The binder covers a surface of a DUF4166 domain-containing protein from unclassified Candidatus Rokubacteria where strands, loops and a helix present arginines alongside aromatic and other nonpolar side chains. The starting binder is a 69-residue, three-helix miniprotein.

Target sequence: MLSVIGGWHALARRFRSDDDIDGERFRFRSAGIGWGPFPVNYGNVIFATVGRRGLALSVFLPFRFMHPPLVIPWPAVERCEAVRVFWRRQVAVYVTGFRPRRLLFGGALGRAILATWTEARGRA

Starting binder: DEEEAEENNPEIGAERVLVGLNAMLAALREALRKHPGKYGKLLRFMIRYIERSKAILLKELAEIRKENQ

Predicted complex (target, then binder):
């Protein structure tokens, strides 16, 4: 519990935000944040918005306890790449200053993150 | 594939959270029944919090199901 919250807390120190951003919304999704070889440590409790400014993340109640909402701007994401973790296709998100930890997202959410980050880089 | 389709489906995701909340409630209610005085105040608070969370979840699930019609 504390080590799981520790990864989210590290992100929240810099990216805590209640702002709504425009973008594609995803409900009840899974994510892997900062943990070993396993792709998921937040099962089905993630709400995300993927937009031009960045990635908004929040956790559904009751799991929102100690998980303030985040907005991670694309400039803070130094790399996104498609990876395979066991048999699962994931998108790995590497946030500046969060290494060696990473964020892992699968499915349409992962694909949206990769596409949108790539597009944002082209604008820069 | 079938795993990706489930991962992308918010109704399935919400239903899995519901299963988890019900399991948590069952465990907390059993703990309260067995040990009503030891941590009873904390257990009752946790039960209420999870019950409220479940009510919100059911509302969200109903909205998702309407969207799928």
């Amino acid at each position: 519990m504390l080590s799981v919250i520790g990864g989210w807390h590290a992100l929240a120190r810099r990216f805590r935000s209640d702002d709504d951003i425009d973008g594609e919304r995803f409900r009840f999704r899974s994510a892997g944040i900062g943990w070993g070889p396993f792709p998921v440590n937040y099962g089905n409790v993630i709400f995300a918005t993927v937009g031009r400014r960045g990635l908004a993340l929040s956790v559904f109640l009751p799991f929102r306890f100690m998980h303030p909402p985040l907005v991670i701007p694309w400039p803070a994401v130094e790399r996104c790449e498609a990876v395979r973790v066991f048999w699962r296709r994931q998108v790995a998100v590497y946030v500046t200053g969060f290494r060696p930890r990473r964020l892992l997202f699968g499915g349409a959410l992962g694909r949206a993150i990769l596409a949108t980050w790539t597009e944002a880089r082209g604008r820069a | 594939d079938e795993e990706e389709a489930e991962e992308n489906n918010p109704e399935i995701g919400a239903e899995r959270v519901l299963v988890g909340l019900n399991a948590m409630l069952a465990a907390l209610r059993e703990a309260l029944r067995k040990h009503p005085g030891k941590y009873g105040k904390l257990l009752r608070f946790m039960i209420r919090y999870i019950e409220r969370s479940k009510a919100i979840l059911l509302k969200e699930l109903a909205e998702i199901r309407k969207e799928n019609q």

All structures and binding effects described here, however plausible, are computed rather than measured. Each variant is built on and compared with the template, the best design so far. All edits are to the binder.

## Variant 1

Logged E7W+I56T. Predicted affinity for the target: greatly worsened. Binder W7 spreads over target S30, V40, R88, Q90 and G106 but gives up the glutamate's salt bridge to R88. Binder T56 still meets target F60, with a more polar side chain. Either edit could be responsible, and neither is kept.

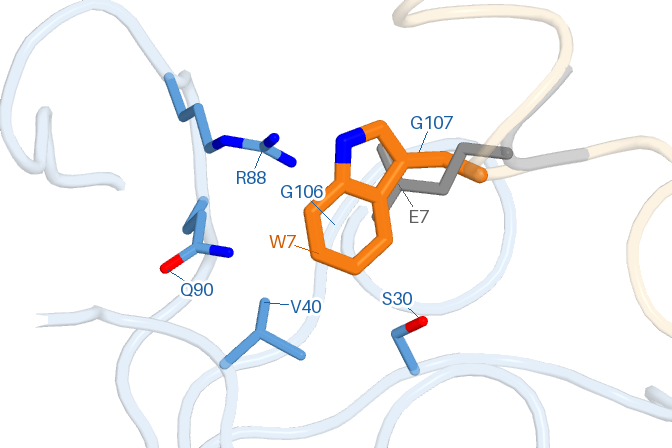
E7W near target S30, V40, R88, Q90 and G106, with the old side chain gray, the new one orange and target residues blue. In every panel, a dashed line is a polar contact in that particular model; a bond that most other predictions lack is treated as absent in the text.

## Variant 2

The Y49W+L57Y+E67D variant's predicted affinity falls sharply, and it cannot be placed reliably on the target. In the template, binder Y49 lies against target L61 and P62, L57 against F28 and F60, and E67 pairs with R27. Larger rings may crowd the interface, while a shorter acid may fall short of its partner.

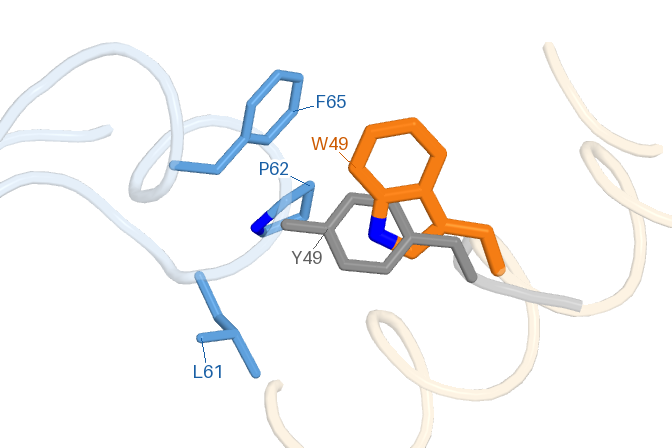
Y49W with target L61, P62 and F65.

## Variant 3

S53T+I64L appears detrimental to modelled binding. Binder T53 keeps target P62 but loses L61, and binder L64 keeps target F28 but loses R27. Binder M24 also leaves target F63. Even these conservative changes in branching seem to loosen the fit.

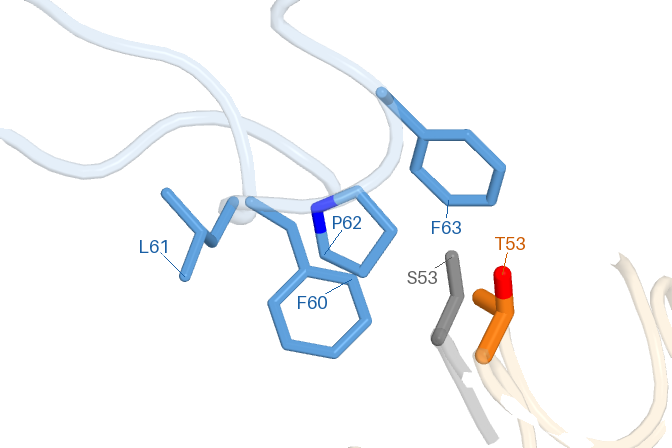
S53T with target F60, L61, P62 and F63.

## Variant 4

With E7R+R16K+Y49R, predicted affinity worsens. The binder shifts, and its salt bridges from E7 to target R88 and E4 to target R111 disappear. Binder K16 retains target N44, but R49 only grazes target P62 and F63. Positive charge at position 7 probably suits its arginine-rich surroundings poorly.

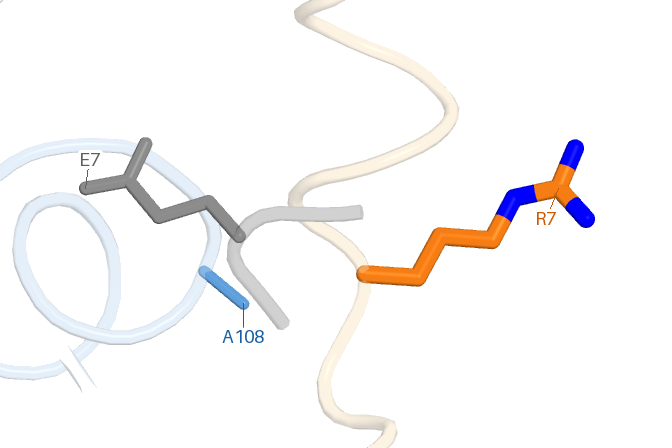
E7R near target A108, with the old binder laid onto the new pose.

## Variant 5

The L57F+E60D variant's computed affinity drops steeply, and no dependable complex emerges. Both original binder residues rest against target F28, with L57 also reaching target F60. Phenylalanine may be too bulky there, and aspartate offers less nonpolar surface than glutamate.

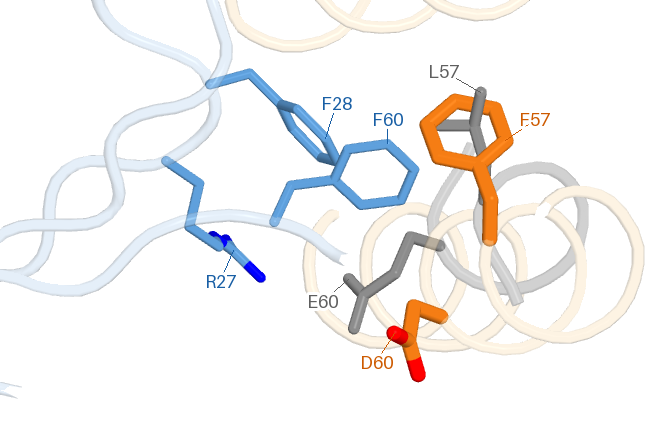
L57F+E60D with target R27, F28 and F60.

## Variant 6

E7A+A14V+Y49R appears highly detrimental to predicted binding. The binder's position becomes uncertain, so the cause is unresolved. The edits remove the acid facing target R88, enlarge a small residue against target F28, and replace the tyrosine that hydrogen-bonds to the backbone of target P62.

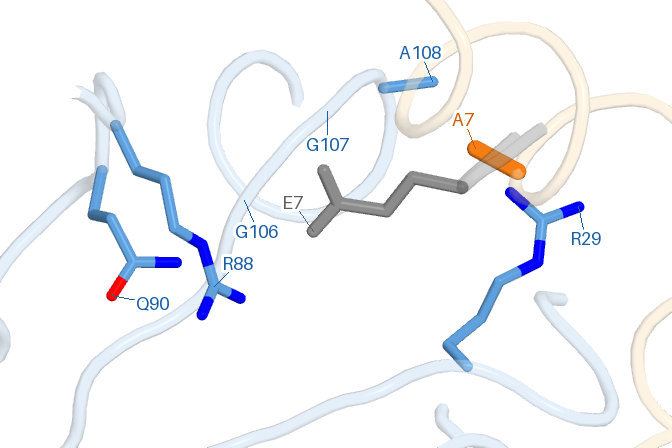
E7A with target R29, R88, Q90 and G106.

## Variant 7

Logged I50F+S53V+I64D. Predicted affinity: greatly worsened, with no trustworthy binding arrangement. Binder I50 and S53 originally meet target P62, where the new shapes may fit badly. Aspartate at binder position 64 could complement target R27, but sacrifices the isoleucine's hydrophobic contact with target F28.

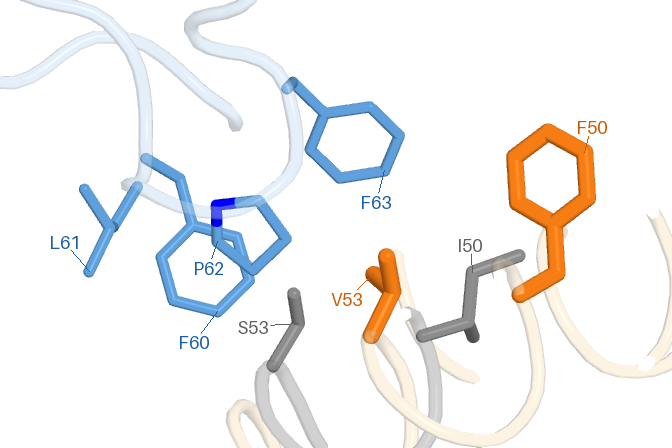
I50F+S53V with target F60, L61, P62 and F63.

## Variant 8

The L21D+Y49A+I56K variant's predicted affinity decreases. Unlike the leucine, binder D21 has no lasting contact with target P62 or F63. Binder A49 touches target F63 in place of L61 and P62, while K56 stays against target F60. Exchanging hydrophobic residues for charges beside this nonpolar loop is a plausible cost.

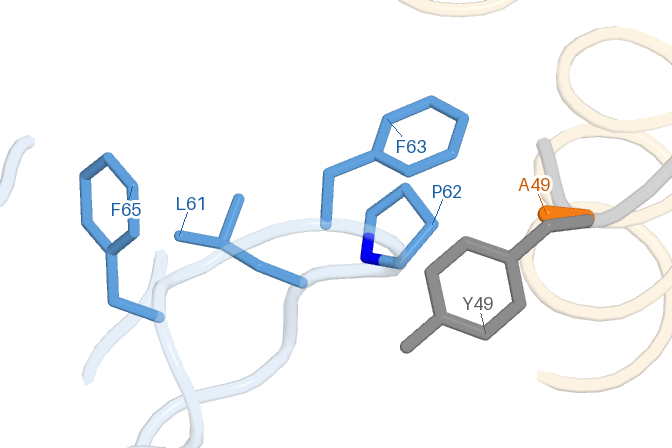
Y49A with target L61, P62, F63 and F65.

## Variant 9

N8D+I56V appears beneficial to predicted binding. Binder D8 preserves the asparagine's hydrogen bonds with target R29 and A108, adds salt bridges to R29 and R111, and touches G107. Binder V56 meets target F60 as isoleucine did. Adding charge without changing size at position 8 is the likelier explanation, though the edits are not separated. This variant becomes the template.

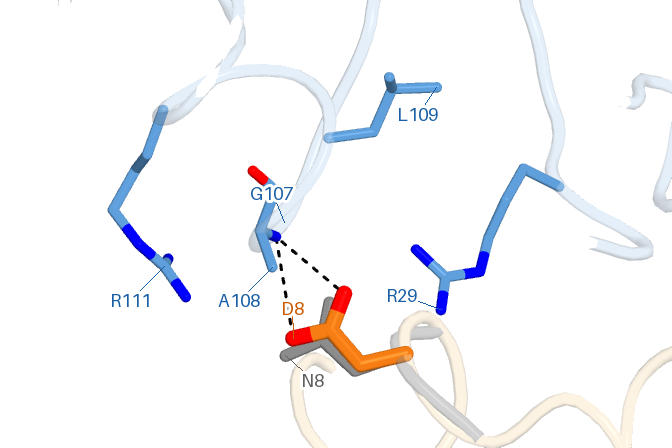
N8D with target R29, G107, A108 and R111.

## Variant 10

With S53M+L57N, modelled affinity worsens. Binder M53 adds target F60 to its contacts with L61 and P62, and N57 remains against target F28 and F60. Binder E7 loses a backbone hydrogen bond to target R29, but the contacts do not clearly explain the decline.

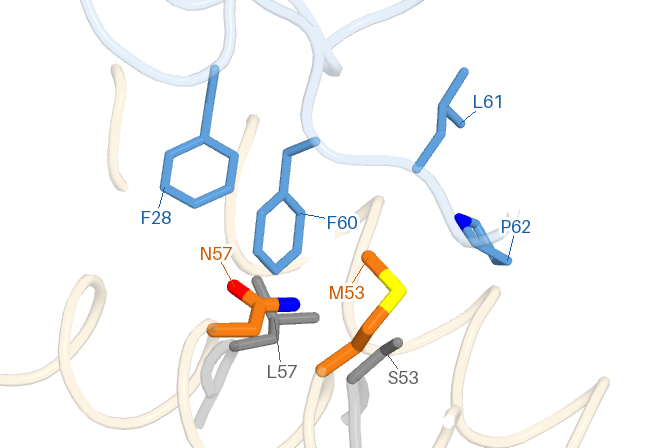
S53M+L57N with target F28, F60, L61 and P62.

## Variant 11

The P10E+L57N+E60I variant's predicted affinity increases. Where proline only brushed the target, binder E10 forms salt bridges with target R27 and R29 and hydrogen-bonds to the R27 backbone. Binder I60 keeps target F28 and adds F47, while N57 retains the leucine's partners. Better charge pairing and hydrophobic coverage probably contribute; L57N, also present in variant 10, may simply be tolerated. All three edits enter the template.

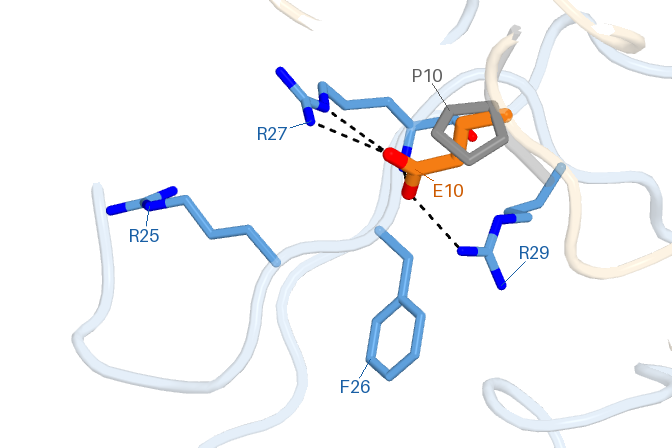
P10E with target R25, F26, R27 and R29.

## Variant 12

L21W+S53M appears inconsequential for predicted binding. Binder W21 extends from target P62 to F60 and L61, while M53 gains target F60 but loses P62. Binder M24 leaves target F63, and D1 loses a salt bridge to target R89. Gains and losses may cancel, and the template is unchanged.

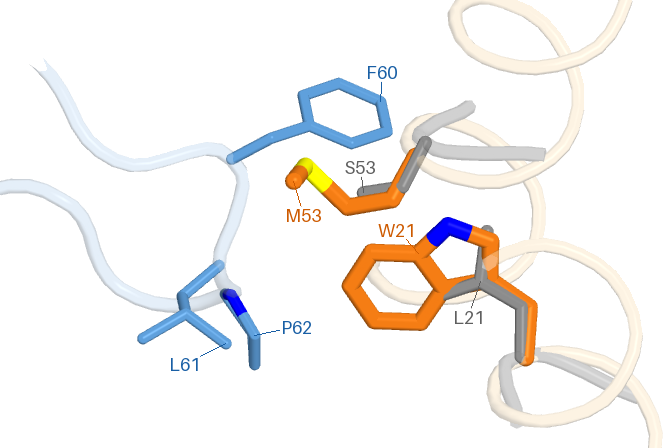
L21W+S53M with target F60, L61 and P62.

## Variant 13

Logged E7A+E10Q. Predicted affinity: greatly worsened. Binder A7 loses contact with target G106. Binder Q10 hydrogen-bonds to target R27 but cannot form the salt bridges to R27 and R29. Since glutamine is nearly glutamate's size, charge probably matters here, although E7A may share the cost.

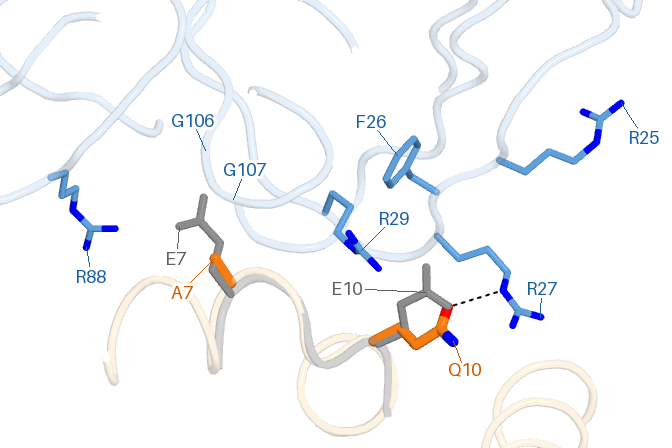
E7A+E10Q with target R27, R29, R88 and G106.

## Variant 14

The E4Y+E7D+E10W variant's computed affinity falls steeply, and its placement is unreliable. The aromatic residues remove the acids paired with target R111, R27 and R29, while binder position 7 shortens beside target G106. Lost charge pairing is a likely contributor.

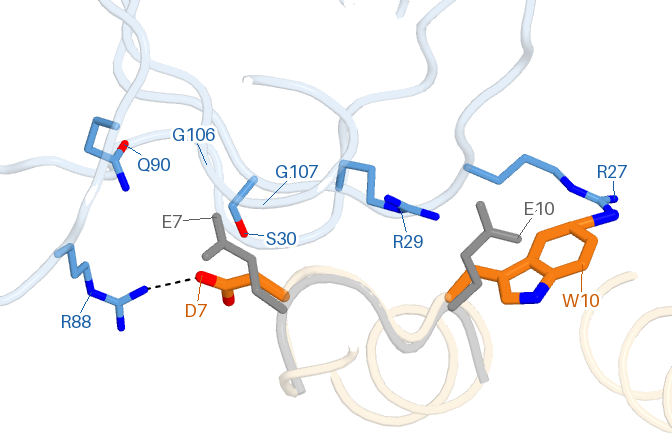
E7D+E10W with target R27, R29, R88 and G106.

## Variant 15

L21W+Y49V+S53M appears beneficial to modelled binding. Binder W21 and M53 both cover target F60, L61 and P62, and V49 keeps the tyrosine's contact with P62. Binder V17 gains target V45, and M46 replaces M24 against target F63. Only Y49V distinguishes this from variant 12, so valine helps in this setting, perhaps by leaving room for its enlarged neighbors. All three edits are carried forward.

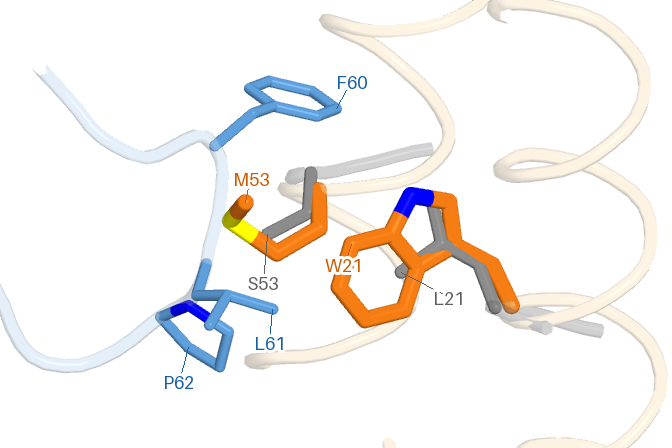
L21W+S53M with target F60, L61 and P62.

## Variant 16

With E3M+A14R, predicted affinity worsens greatly, and the model settles on no convincing complex. Methionine cannot reproduce the glutamate's hydrogen bond to target W87. Arginine puts a long, charged side chain where alanine sat against target F28, possibly causing crowding.

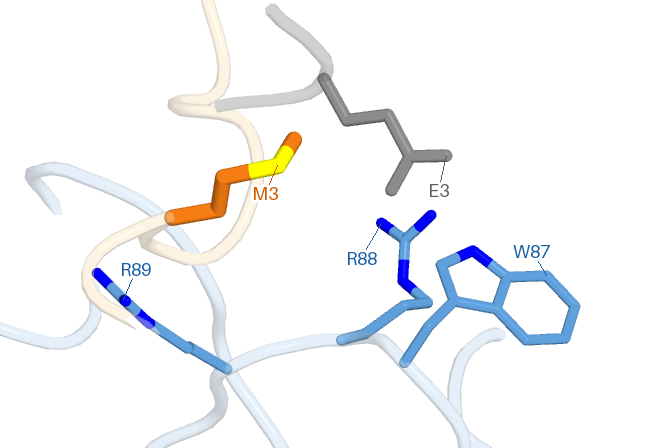
E3M with target W87, R88 and R89, the variant laid onto the earlier design's pose.

## Variant 17

The E4D+E7D+V17A variant's predicted affinity decreases sharply. Binder D4 pairs with target R89 instead of R111, and D7 no longer holds target R88 or G106. Binder A17 keeps target F28 but loses N44, V45 and F60. Charge is conserved, which suggests that side-chain reach matters too.

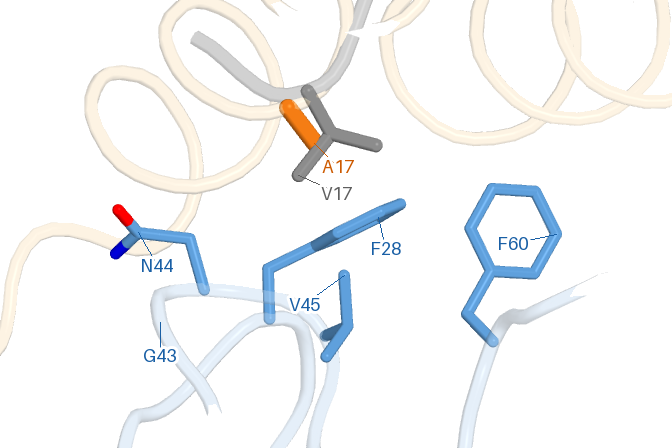
V17A with target F28, N44, V45 and F60.

## Variant 18

E3P+E7D+I50H appears detrimental to computed binding. Binder P3 loses the hydrogen bond to target W87, and D7 again misses target R88. Binder H50, like the isoleucine, only skims target P62. Binder E4 also loses its salt bridge to target R111, so disruption around the first helix seems the likelier cause.

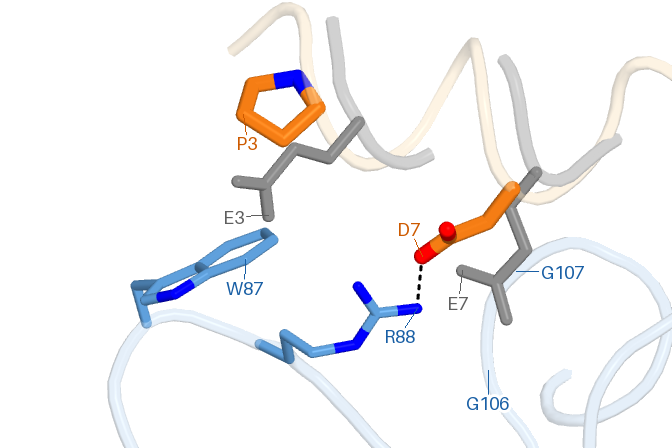
E3P+E7D with target W87, R88, G106 and G107.

## Variant 19

Logged M46L+R52E. Predicted affinity: essentially maintained. Binder L46 touches target F63 more lightly than methionine, and position 52 makes no lasting target contact with either charge. Binder E7 loses its salt bridge to target R88 without evident cost, so that bridge alone may not be essential. The template stands.

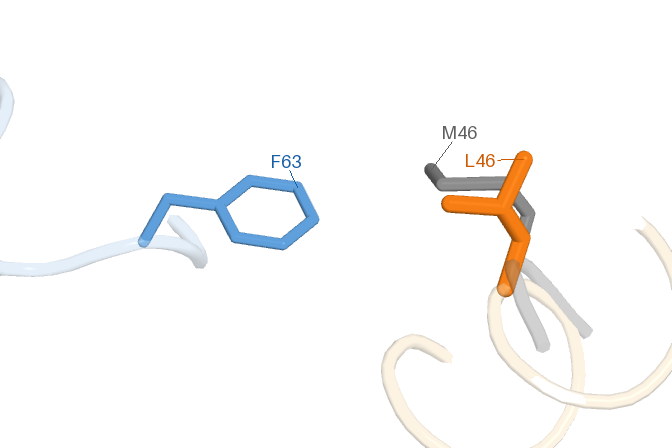
M46L with target F63.

## Final design

Variant 15 is the best design overall, predicted to bind far better than the start. It carries N8D+P10E+L21W+Y49V+S53M+I56V+L57N+E60I, and its interface is modelled with confidence.

Final binder: DEEEAEEDNEEIGAERVLVGWNAMLAALREALRKHPGKYGKLLRFMIRVIERMKAVNLKILAEIRKENQ

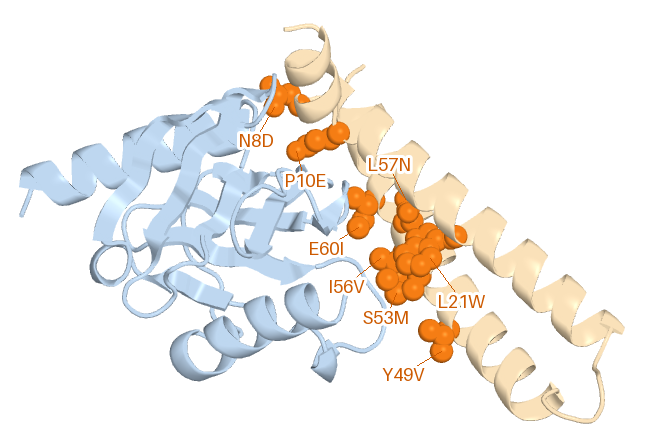
The final complex, with the target pale blue, the binder pale orange and side chains that differ from the start as orange spheres.

## What the target wants

The predictions favor acids facing the target's arginines. Binder D8 pairs with target R29 and R111, E10 with R27 and R29, E4 with R111, E7 with R88, and E67 with R27, while E3 hydrogen-bonds to target W87. Every variant replacing E7 fares worse, including those with the shorter aspartate, although other edits always accompany the change.

They also favor closely fitted hydrophobic side chains over the nonpolar surface. Binder W21 and M53 cover target F60, L61 and P62, and pay off once Y49 becomes valine. Around target F28 and F60, the preferred binder has a small A14, branched V17, V56, I60 and I64, and the polar exception N57. Binder F45 and M46 meet target F63.

The predictions argue against removing or shortening the acids near the binder's N terminus, enlarging position 14, placing aromatics at 57, trimming V17, or putting charges at 21, 49 or 64. Because these edits occur in combinations, each caution remains an inference.